# Redesigning a nanobody against a DUF5783 family protein

The target was a DUF5783 family protein from Halomicroarcula laminariae: MTDFDPEQFEDKYANYFPQLQKAYQQAFEVMNDRYDSELVHAIDQQILNESEPFYDDDQGFYVELPESPVDRLTAIIVDDEKLSTVLEEYVGQIETELHDIFGVER

The starting nanobody, numbered sequentially rather than by an antibody scheme, was: QVQLVESGGGLVQAGGSLRLSCAASGFSLSEYSNHWYRQAPGKEREWVAAIIKKKRETHYADSVKGRFTISRDNAKNTVYLQMNSLKPEDTAVYYCNVSDGWFFAPANNYWGQGTQVTVSS

Every structure and binding outcome here came from computation, not experiment.

## CDR3 and the target's aromatic patch

When F103G+F104P+N108P was applied, binding was predicted to weaken, so the starting design remained the current lead. In the binder's CDR3 loop, Phe103 had nestled among the target's Tyr13, Phe17, Leu20, Gln21, Tyr24 and Pro53, while Phe104 lay against Tyr24 and Gln25 and Asn108 grazed Gln45. The mutant could not be placed reliably. Losing both rings plausibly left this largely hydrophobic patch uncovered.

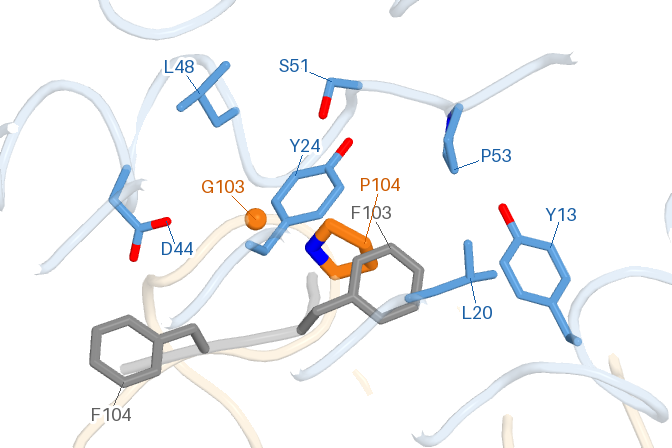
F103G+F104P overlaid on the earlier pose, with old side chains gray, new ones orange and target residues, including Tyr13, Leu20 and Tyr24, blue. Each close-up shows one of several predicted models, with close polar atoms joined by dashes; the text counts only contacts that most of the models share.

For K53R+F103L+A105V, the modelled interface bound better, and this mutant became the current lead. Leu103 kept the phenylalanine's hydrophobic partners and its backbone hydrogen bond to target Gln21, though it no longer packed against that residue. Arg53 in CDR2 and Val105 made no lasting contact where their predecessors had made faint ones, and binder Trp102 lost its packing on target Asn49. Leucine evidently suited the patch, but these contacts did not explain the gain.

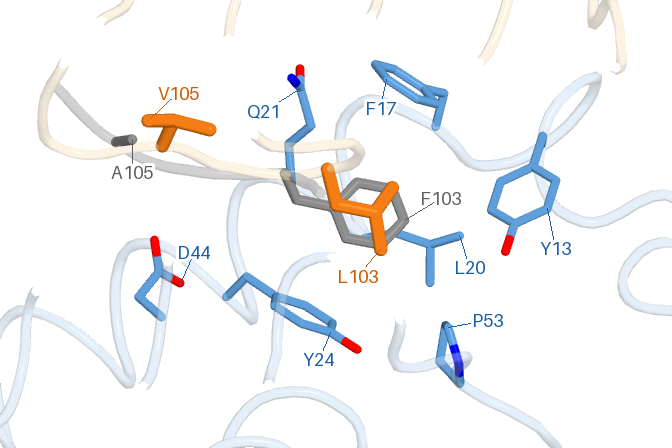
F103L+A105V with target residues including Tyr13, Phe17, Tyr24 and Asp44.

The predicted affinity of F104M+V105K+A107L came out far behind the current lead. Binder Phe104 had rested on the target's Tyr24, Gln25 and Phe28, whereas Val105 and Ala107 had hardly engaged the target. No dependable pose emerged, so the loss of the ring could not be separated from the added charge and bulk nearby.

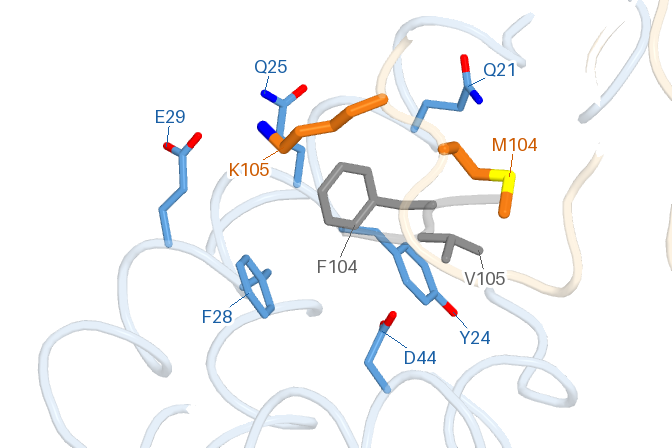
F104M+V105K overlaid on the earlier pose, near target Tyr24, Gln25 and Phe28.

## CDR2 and the target's Glu50

Relative to the current lead, K54Y+L103F+N108D was expected to bind far worse. Binder Lys54 had formed a salt bridge with target Glu50, which tyrosine could not replace. The mutant also restored phenylalanine at 103 and put an acid where Asn108 had brushed target Gln45. It had no convincing bound arrangement, and any of these edits may have contributed.

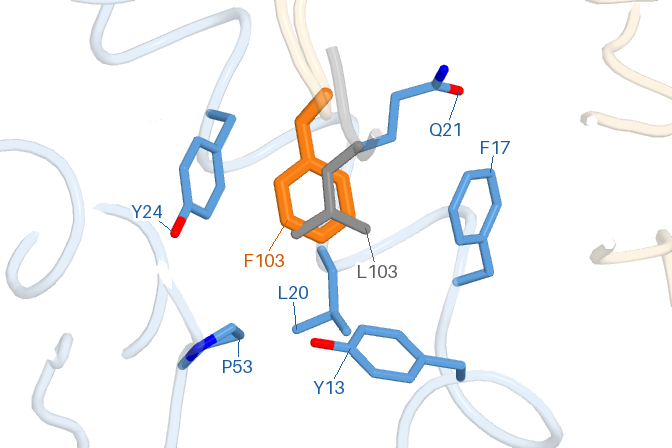
L103F with target residues including Tyr13, Phe17, Leu20 and Tyr24.

K54D alone strongly disfavored binding in the prediction. Lys54 had sat near the target's like-charged Arg72, so an acid might have looked attractive there. However, aspartate would also replace the salt bridge to target Glu50 with repulsion. The mutant found no reliable pose, suggesting that pairing with Glu50 mattered more than relieving the repulsion from Arg72.

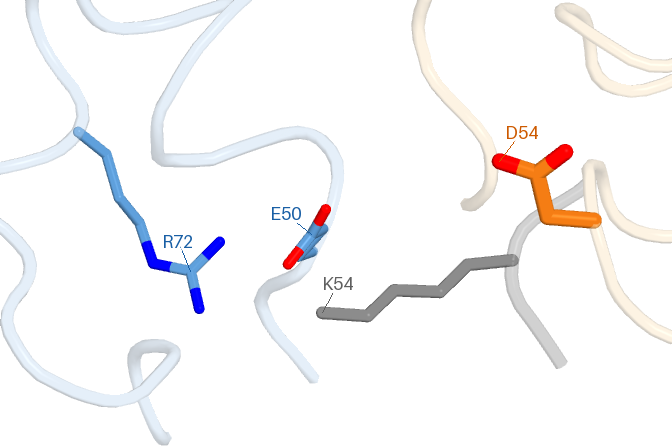
K54D overlaid on the earlier pose, beside target Glu50 and Arg72.

## Along CDR3 and its neighboring loops

With L103E+F104M+P106K applied, computed binding weakened sharply. Binder Leu103 and Phe104 had covered the aromatic patch, and Pro106 had leaned on target Phe28 and His41. The mutant's placement was uncertain. Burying glutamate among hydrophobic residues would carry a steep cost in lost hydration, and removing proline may also have loosened the loop.

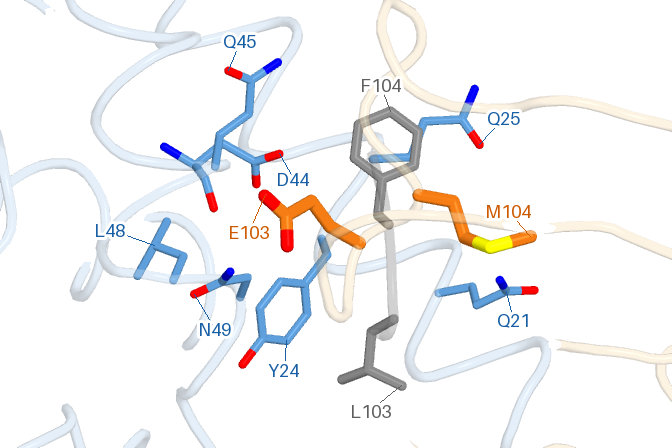
L103E+F104M overlaid on the earlier pose, with target Gln21, Tyr24, Gln25 and Asp44.

For W102Q+F104T+P106M, the interface was predicted to bind far worse. Binder Trp102 had packed against target Tyr13 and Phe17, while Phe104 and Pro106 had shared target Phe28. Exchanging two aromatics for smaller polar residues probably removed much of the loop's nonpolar contact surface, although there was no trustworthy pose to confirm it.

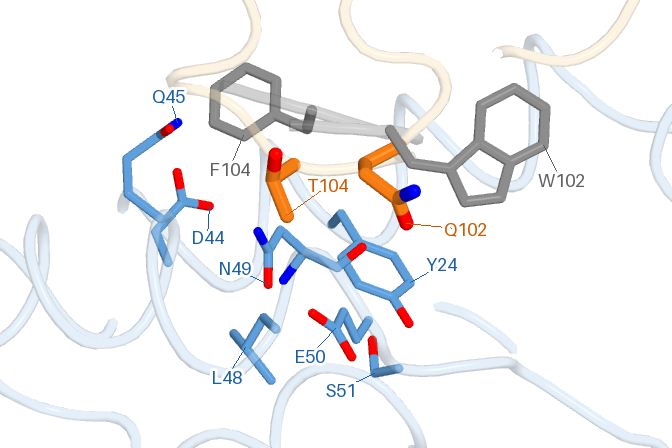
W102Q+F104T with target residues including Tyr24, Asp44, Gln45 and Asn49.

Set against the current lead, the computed affinity of D100L+W102F+F104G came out behind. Binder Asp100 had only skimmed target Gln45 and Asn49, so the substantial contacts at stake belonged to Trp102 and Phe104. One ring shrank and the other vanished, but with the complex unresolved, no single edit could be blamed.

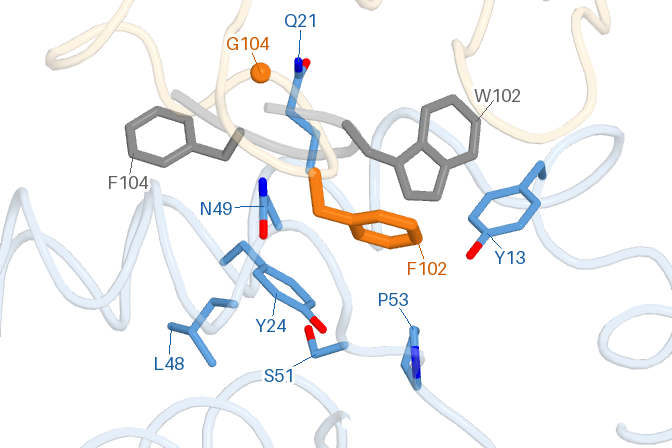
W102F+F104G with target residues including Tyr13, Gln21 and Tyr24.

Relative to the current lead, G101S+W102F was predicted to bind better, and both edits were carried forward. Phe102 retained the packing on target Tyr13 and Phe17 and added a backbone hydrogen bond to target Gln21, so the smaller ring appeared sufficient. Binder Gly101 had grazed target Asn49, and Ser101 had no consistent partner. Serine may have restrained the loop, but neither edit was tested alone.

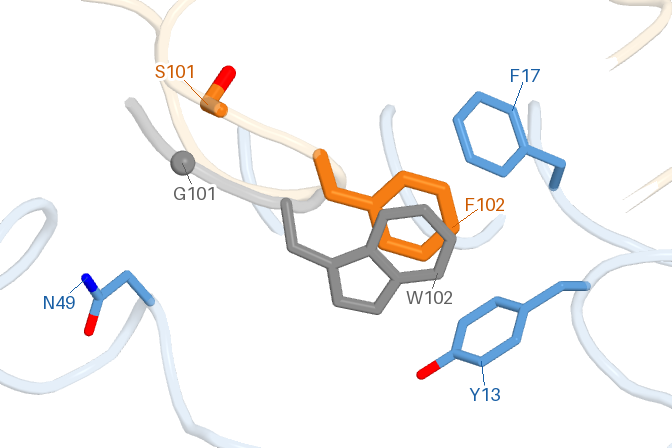
G101S+W102F with target Tyr13, Phe17 and Asn49.

S33N+D100L+V105S, spanning CDR1 and CDR3, strongly favored modelled binding and became the current lead. Leu100 packed against target Gln45, where aspartate had made no stable contact. Ser105 only brushed target Asp44, giving up the hydrogen bond to it and the packing on Gln25 and Phe28 that Val105 had by then acquired. Binder position 33 had no steady partner before or after.

Elsewhere, binder Ser101 gained packing on target Asn49, Pro106 gained packing on His41, and Leu103 gained a backbone hydrogen bond to Gln21. This suggested that the whole loop had settled differently, perhaps helped by shedding an acid near a surface that carried acids of its own.

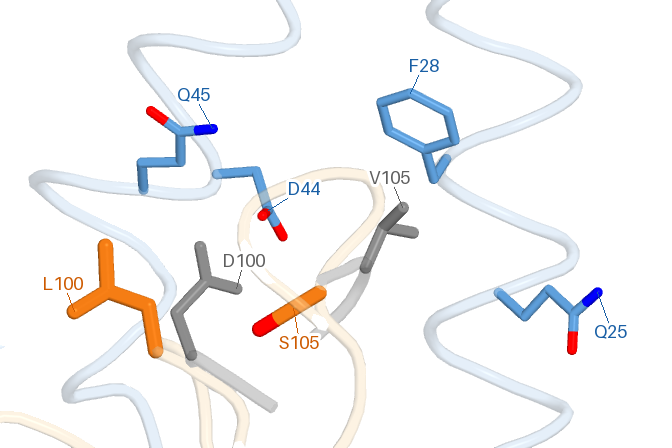
D100L+V105S with target Gln25, Phe28, Asp44 and Gln45.

When R53K+F102V was applied, binding was expected to weaken greatly. Val102 still reached target Tyr13 but lost Phe17, as might be expected of a short, branched side chain replacing a ring. Lys53 lost the arginine's faint contacts with target Asn49 and Glu50. New packing between binder Leu103 and target Gln21 did not compensate. The missing ring seemed the likelier cause, though it was not isolated.

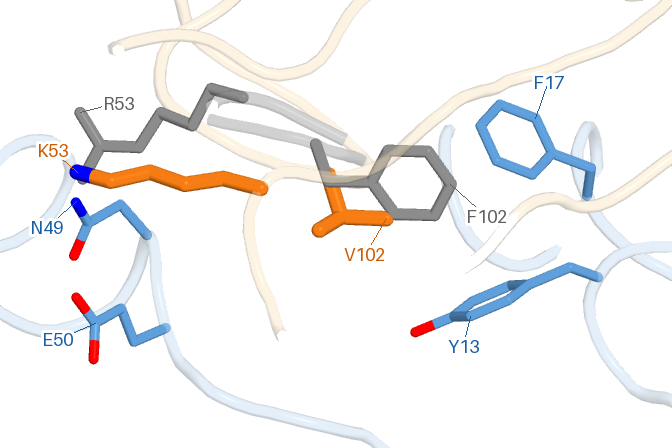
R53K+F102V with target Tyr13, Phe17, Asn49 and Glu50.

For L103T+P106L, the computed interface bound much worse. Threonine was shorter and more polar than the leucine that had reached into the hydrophobic patch. Binder Pro106, by then resting on target Phe28, His41 and Asp44, gave way to a residue without its backbone constraint. Either change could have unseated the loop, and no clear binding mode remained.

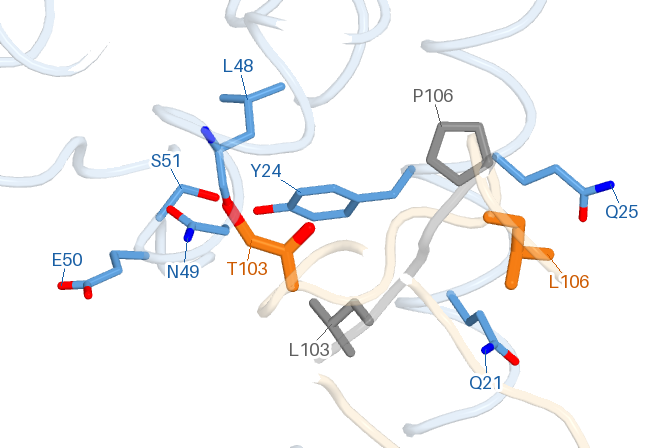
L103T+P106L with target residues including Gln21, Tyr24, Gln25 and Asn49.

The expected affinity of L103M+F104M+P106N fell far behind that of the current lead. The original binder residues had together covered the target from Tyr13 and Phe17 across to Phe28 and His41. Methionines preserved hydrophobicity but were more flexible, as was asparagine in place of proline. The mutant lacked a credible pose, possibly because the loop had lost its defined shape.

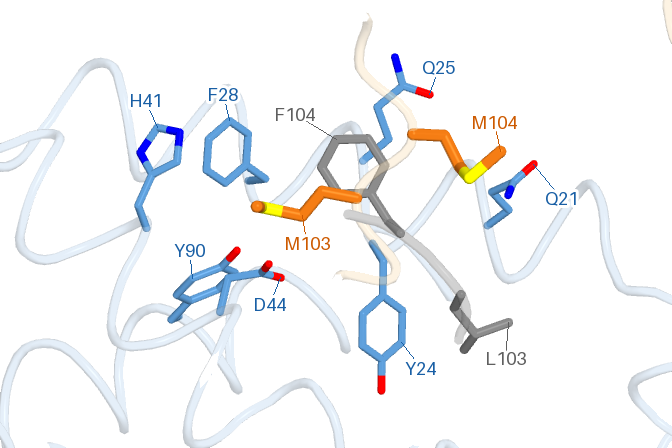
L103M+F104M overlaid on the earlier pose, near target Tyr24, Phe28 and His41.

Compared with the current lead, S101D+F102Y+F104L was predicted to bind far worse. It put a charge where binder Ser101 had met target Asn49, added a hydroxyl to the ring facing target Tyr13 and Phe17, and removed the ring at binder position 104. Burying the new polar groups may have been costly, but the placement was too uncertain to tell.

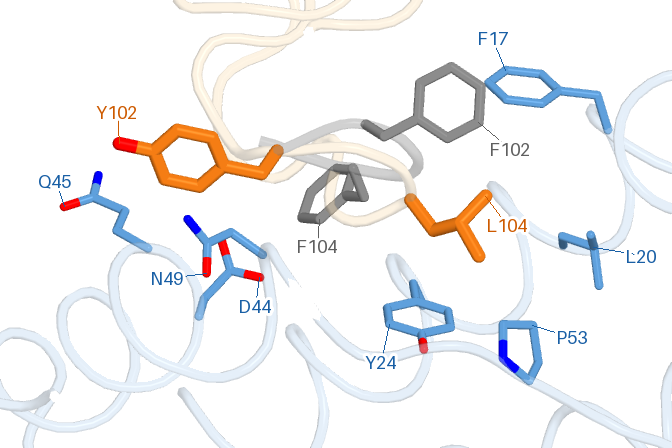
F102Y+F104L with target residues including Phe17, Leu20 and Tyr24.

S101Y by itself heavily disfavored predicted binding. The binder's small serine had fitted against target Asn49, and with tyrosine there the nanobody had no well-defined position on the target. Since glycine and serine had both been accommodated, a shortage of room was a reasonable inference.

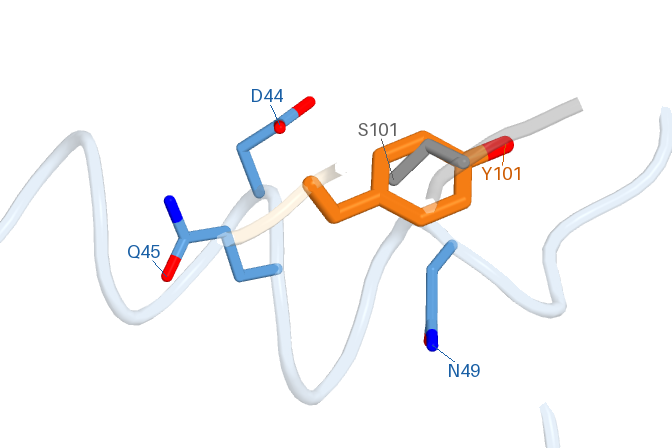
S101Y overlaid on the earlier pose, beside target Asp44, Gln45 and Asn49.

When F104G was applied alone, modelled binding strengthened greatly, making this mutant the current lead. Gly104 gave up the ring's packing on target Tyr24, Gln25 and Phe28 and formed a backbone hydrogen bond to Gln25. Binder Asn33 and the Phe102 backbone gained hydrogen bonds to target Asn49, and binder Arg53 gained one to the backbone of target Gln45. In exchange, Ser101 lost its packing on Asn49, and Leu103 lost target Pro53 and its hydrogen bond to Gln21.

Glycine's small size and backbone freedom probably let the loops reseat. Notably, the design now contained all of D100L+W102F+F104G, a combination that had lowered predicted binding earlier. Its value apparently depended on the intervening edits at binder positions 33, 101 and 105.

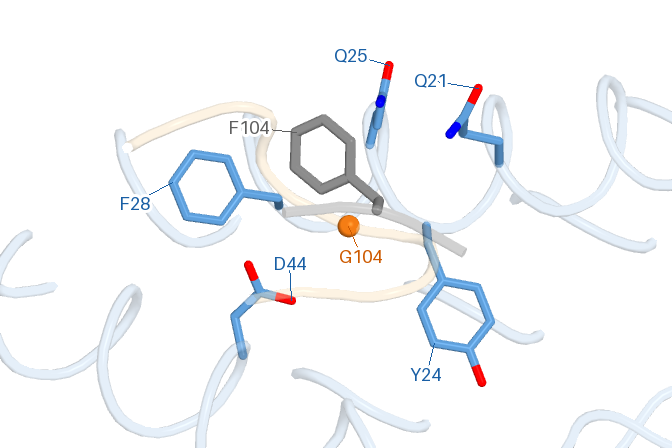
F104G with target Gln21, Tyr24, Gln25, Phe28 and Asp44.

The modelled affinity of L103D+G104I+A107Q came out far behind the current lead. Aspartate put a charge where Leu103 had contacted the target's Tyr13, Phe17, Leu20, Gln21 and Tyr24. Isoleucine added bulk where the Gly104 backbone had bonded to target Gln25, while Ala107 had scarcely reached target His41. The first two edits looked the most disruptive, but no reliable structure was available to check.

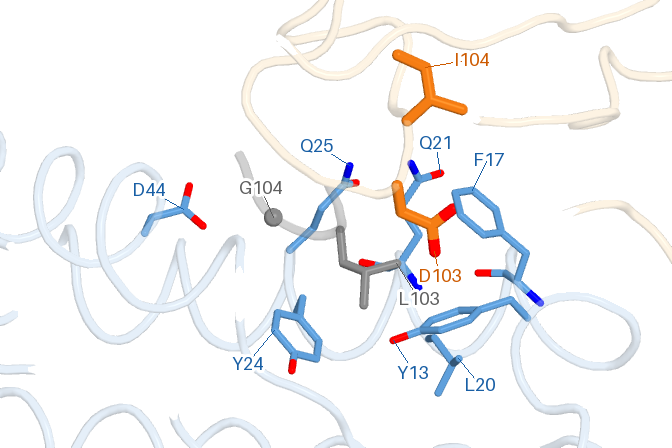
L103D+G104I overlaid on the earlier pose, near target Tyr13, Phe17, Tyr24 and Gln25.

## CDR1 and the target's Asn49

Relative to the current lead, N33D was expected to bind much worse. Binder Asn33 had hydrogen-bonded to target Asn49, whereas Asp33 made only glancing contact with it. The two side chains were nearly the same size, which pointed to chemistry: aspartate lacked the amide's hydrogen bond donor and brought a charge that may have been hard to accommodate.

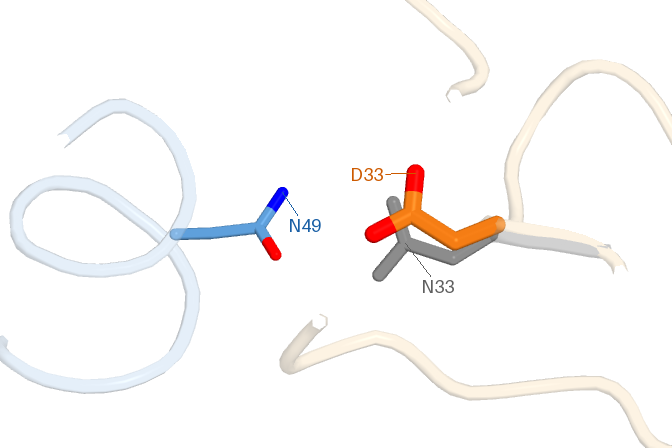
N33D beside target Asn49.

## Position 103 in the aromatic patch

L103I within CDR3 strongly disfavored computed binding. Ile103 kept target Phe17 and Tyr24 and picked up Pro53, but lost Tyr13, Leu20 and Gln21. With size and hydrophobicity essentially unchanged, shape was the likely reason, since branching next to the backbone would fill the patch differently.

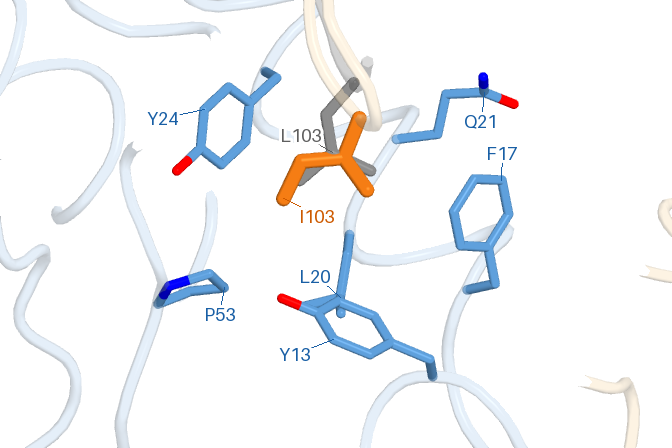
L103I with target Tyr13, Phe17, Leu20, Gln21, Tyr24 and Pro53.

## The interface as a whole

The best design overall carried S33N+K53R+D100L+G101S+W102F+F103L+F104G+A105S and was predicted to bind far better than the start, with a confidently modelled interface.

Its sequence was: QVQLVESGGGLVQAGGSLRLSCAASGFSLSEYNNHWYRQAPGKEREWVAAIIRKKRETHYADSVKGRFTISRDNAKNTVYLQMNSLKPEDTAVYYCNVSLSFLGSPANNYWGQGTQVTVSS

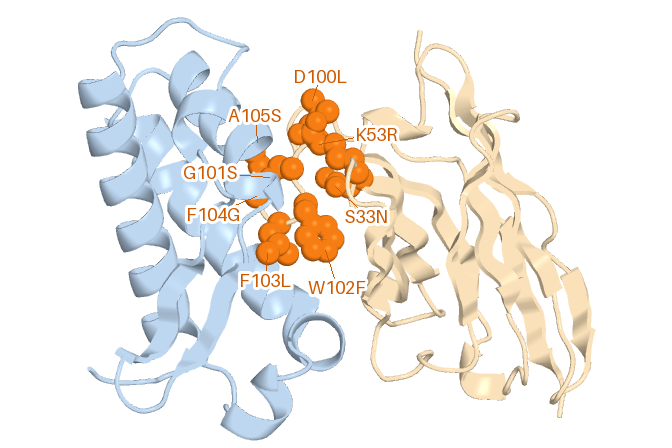
The final complex, with the target pale blue, the binder pale orange and side chains that differ from the start as orange spheres.

The predictions favored a hydrophobic center of a particular shape: binder Phe102 against target Tyr13 and Phe17, and Leu103 reaching across these to Leu20 and Tyr24. Binder Leu100 added packing on target Gln45. Around that center they favored small binder residues, with Ser101 and the Ser105 backbone hydrogen-bonding to target Asp44, and the Gly104 backbone to Gln25.

Polar partners completed the modelled site, with a neutral amide at binder position 33 for target Asn49 and Arg53 for the Gln45 backbone. The unedited framework also took part. Its Trp47 and His59 packed on target Tyr13, Tyr37 bonded to Gln21, Asp62 met Ala14, and Lys65 formed a salt bridge with Asp11.

Single edits to the binder argued against aspartate at 33 or 54, a bulky ring at 101 and isoleucine at 103. Less directly, combined edits argued against losing the aromatic at 102, placing polar or charged residues at 103 and replacing Pro106. Glycine at 104 was favored in the remodelled loop but had been part of a losing mutant earlier, so the predictions supported it together with its neighbors rather than as a general rule.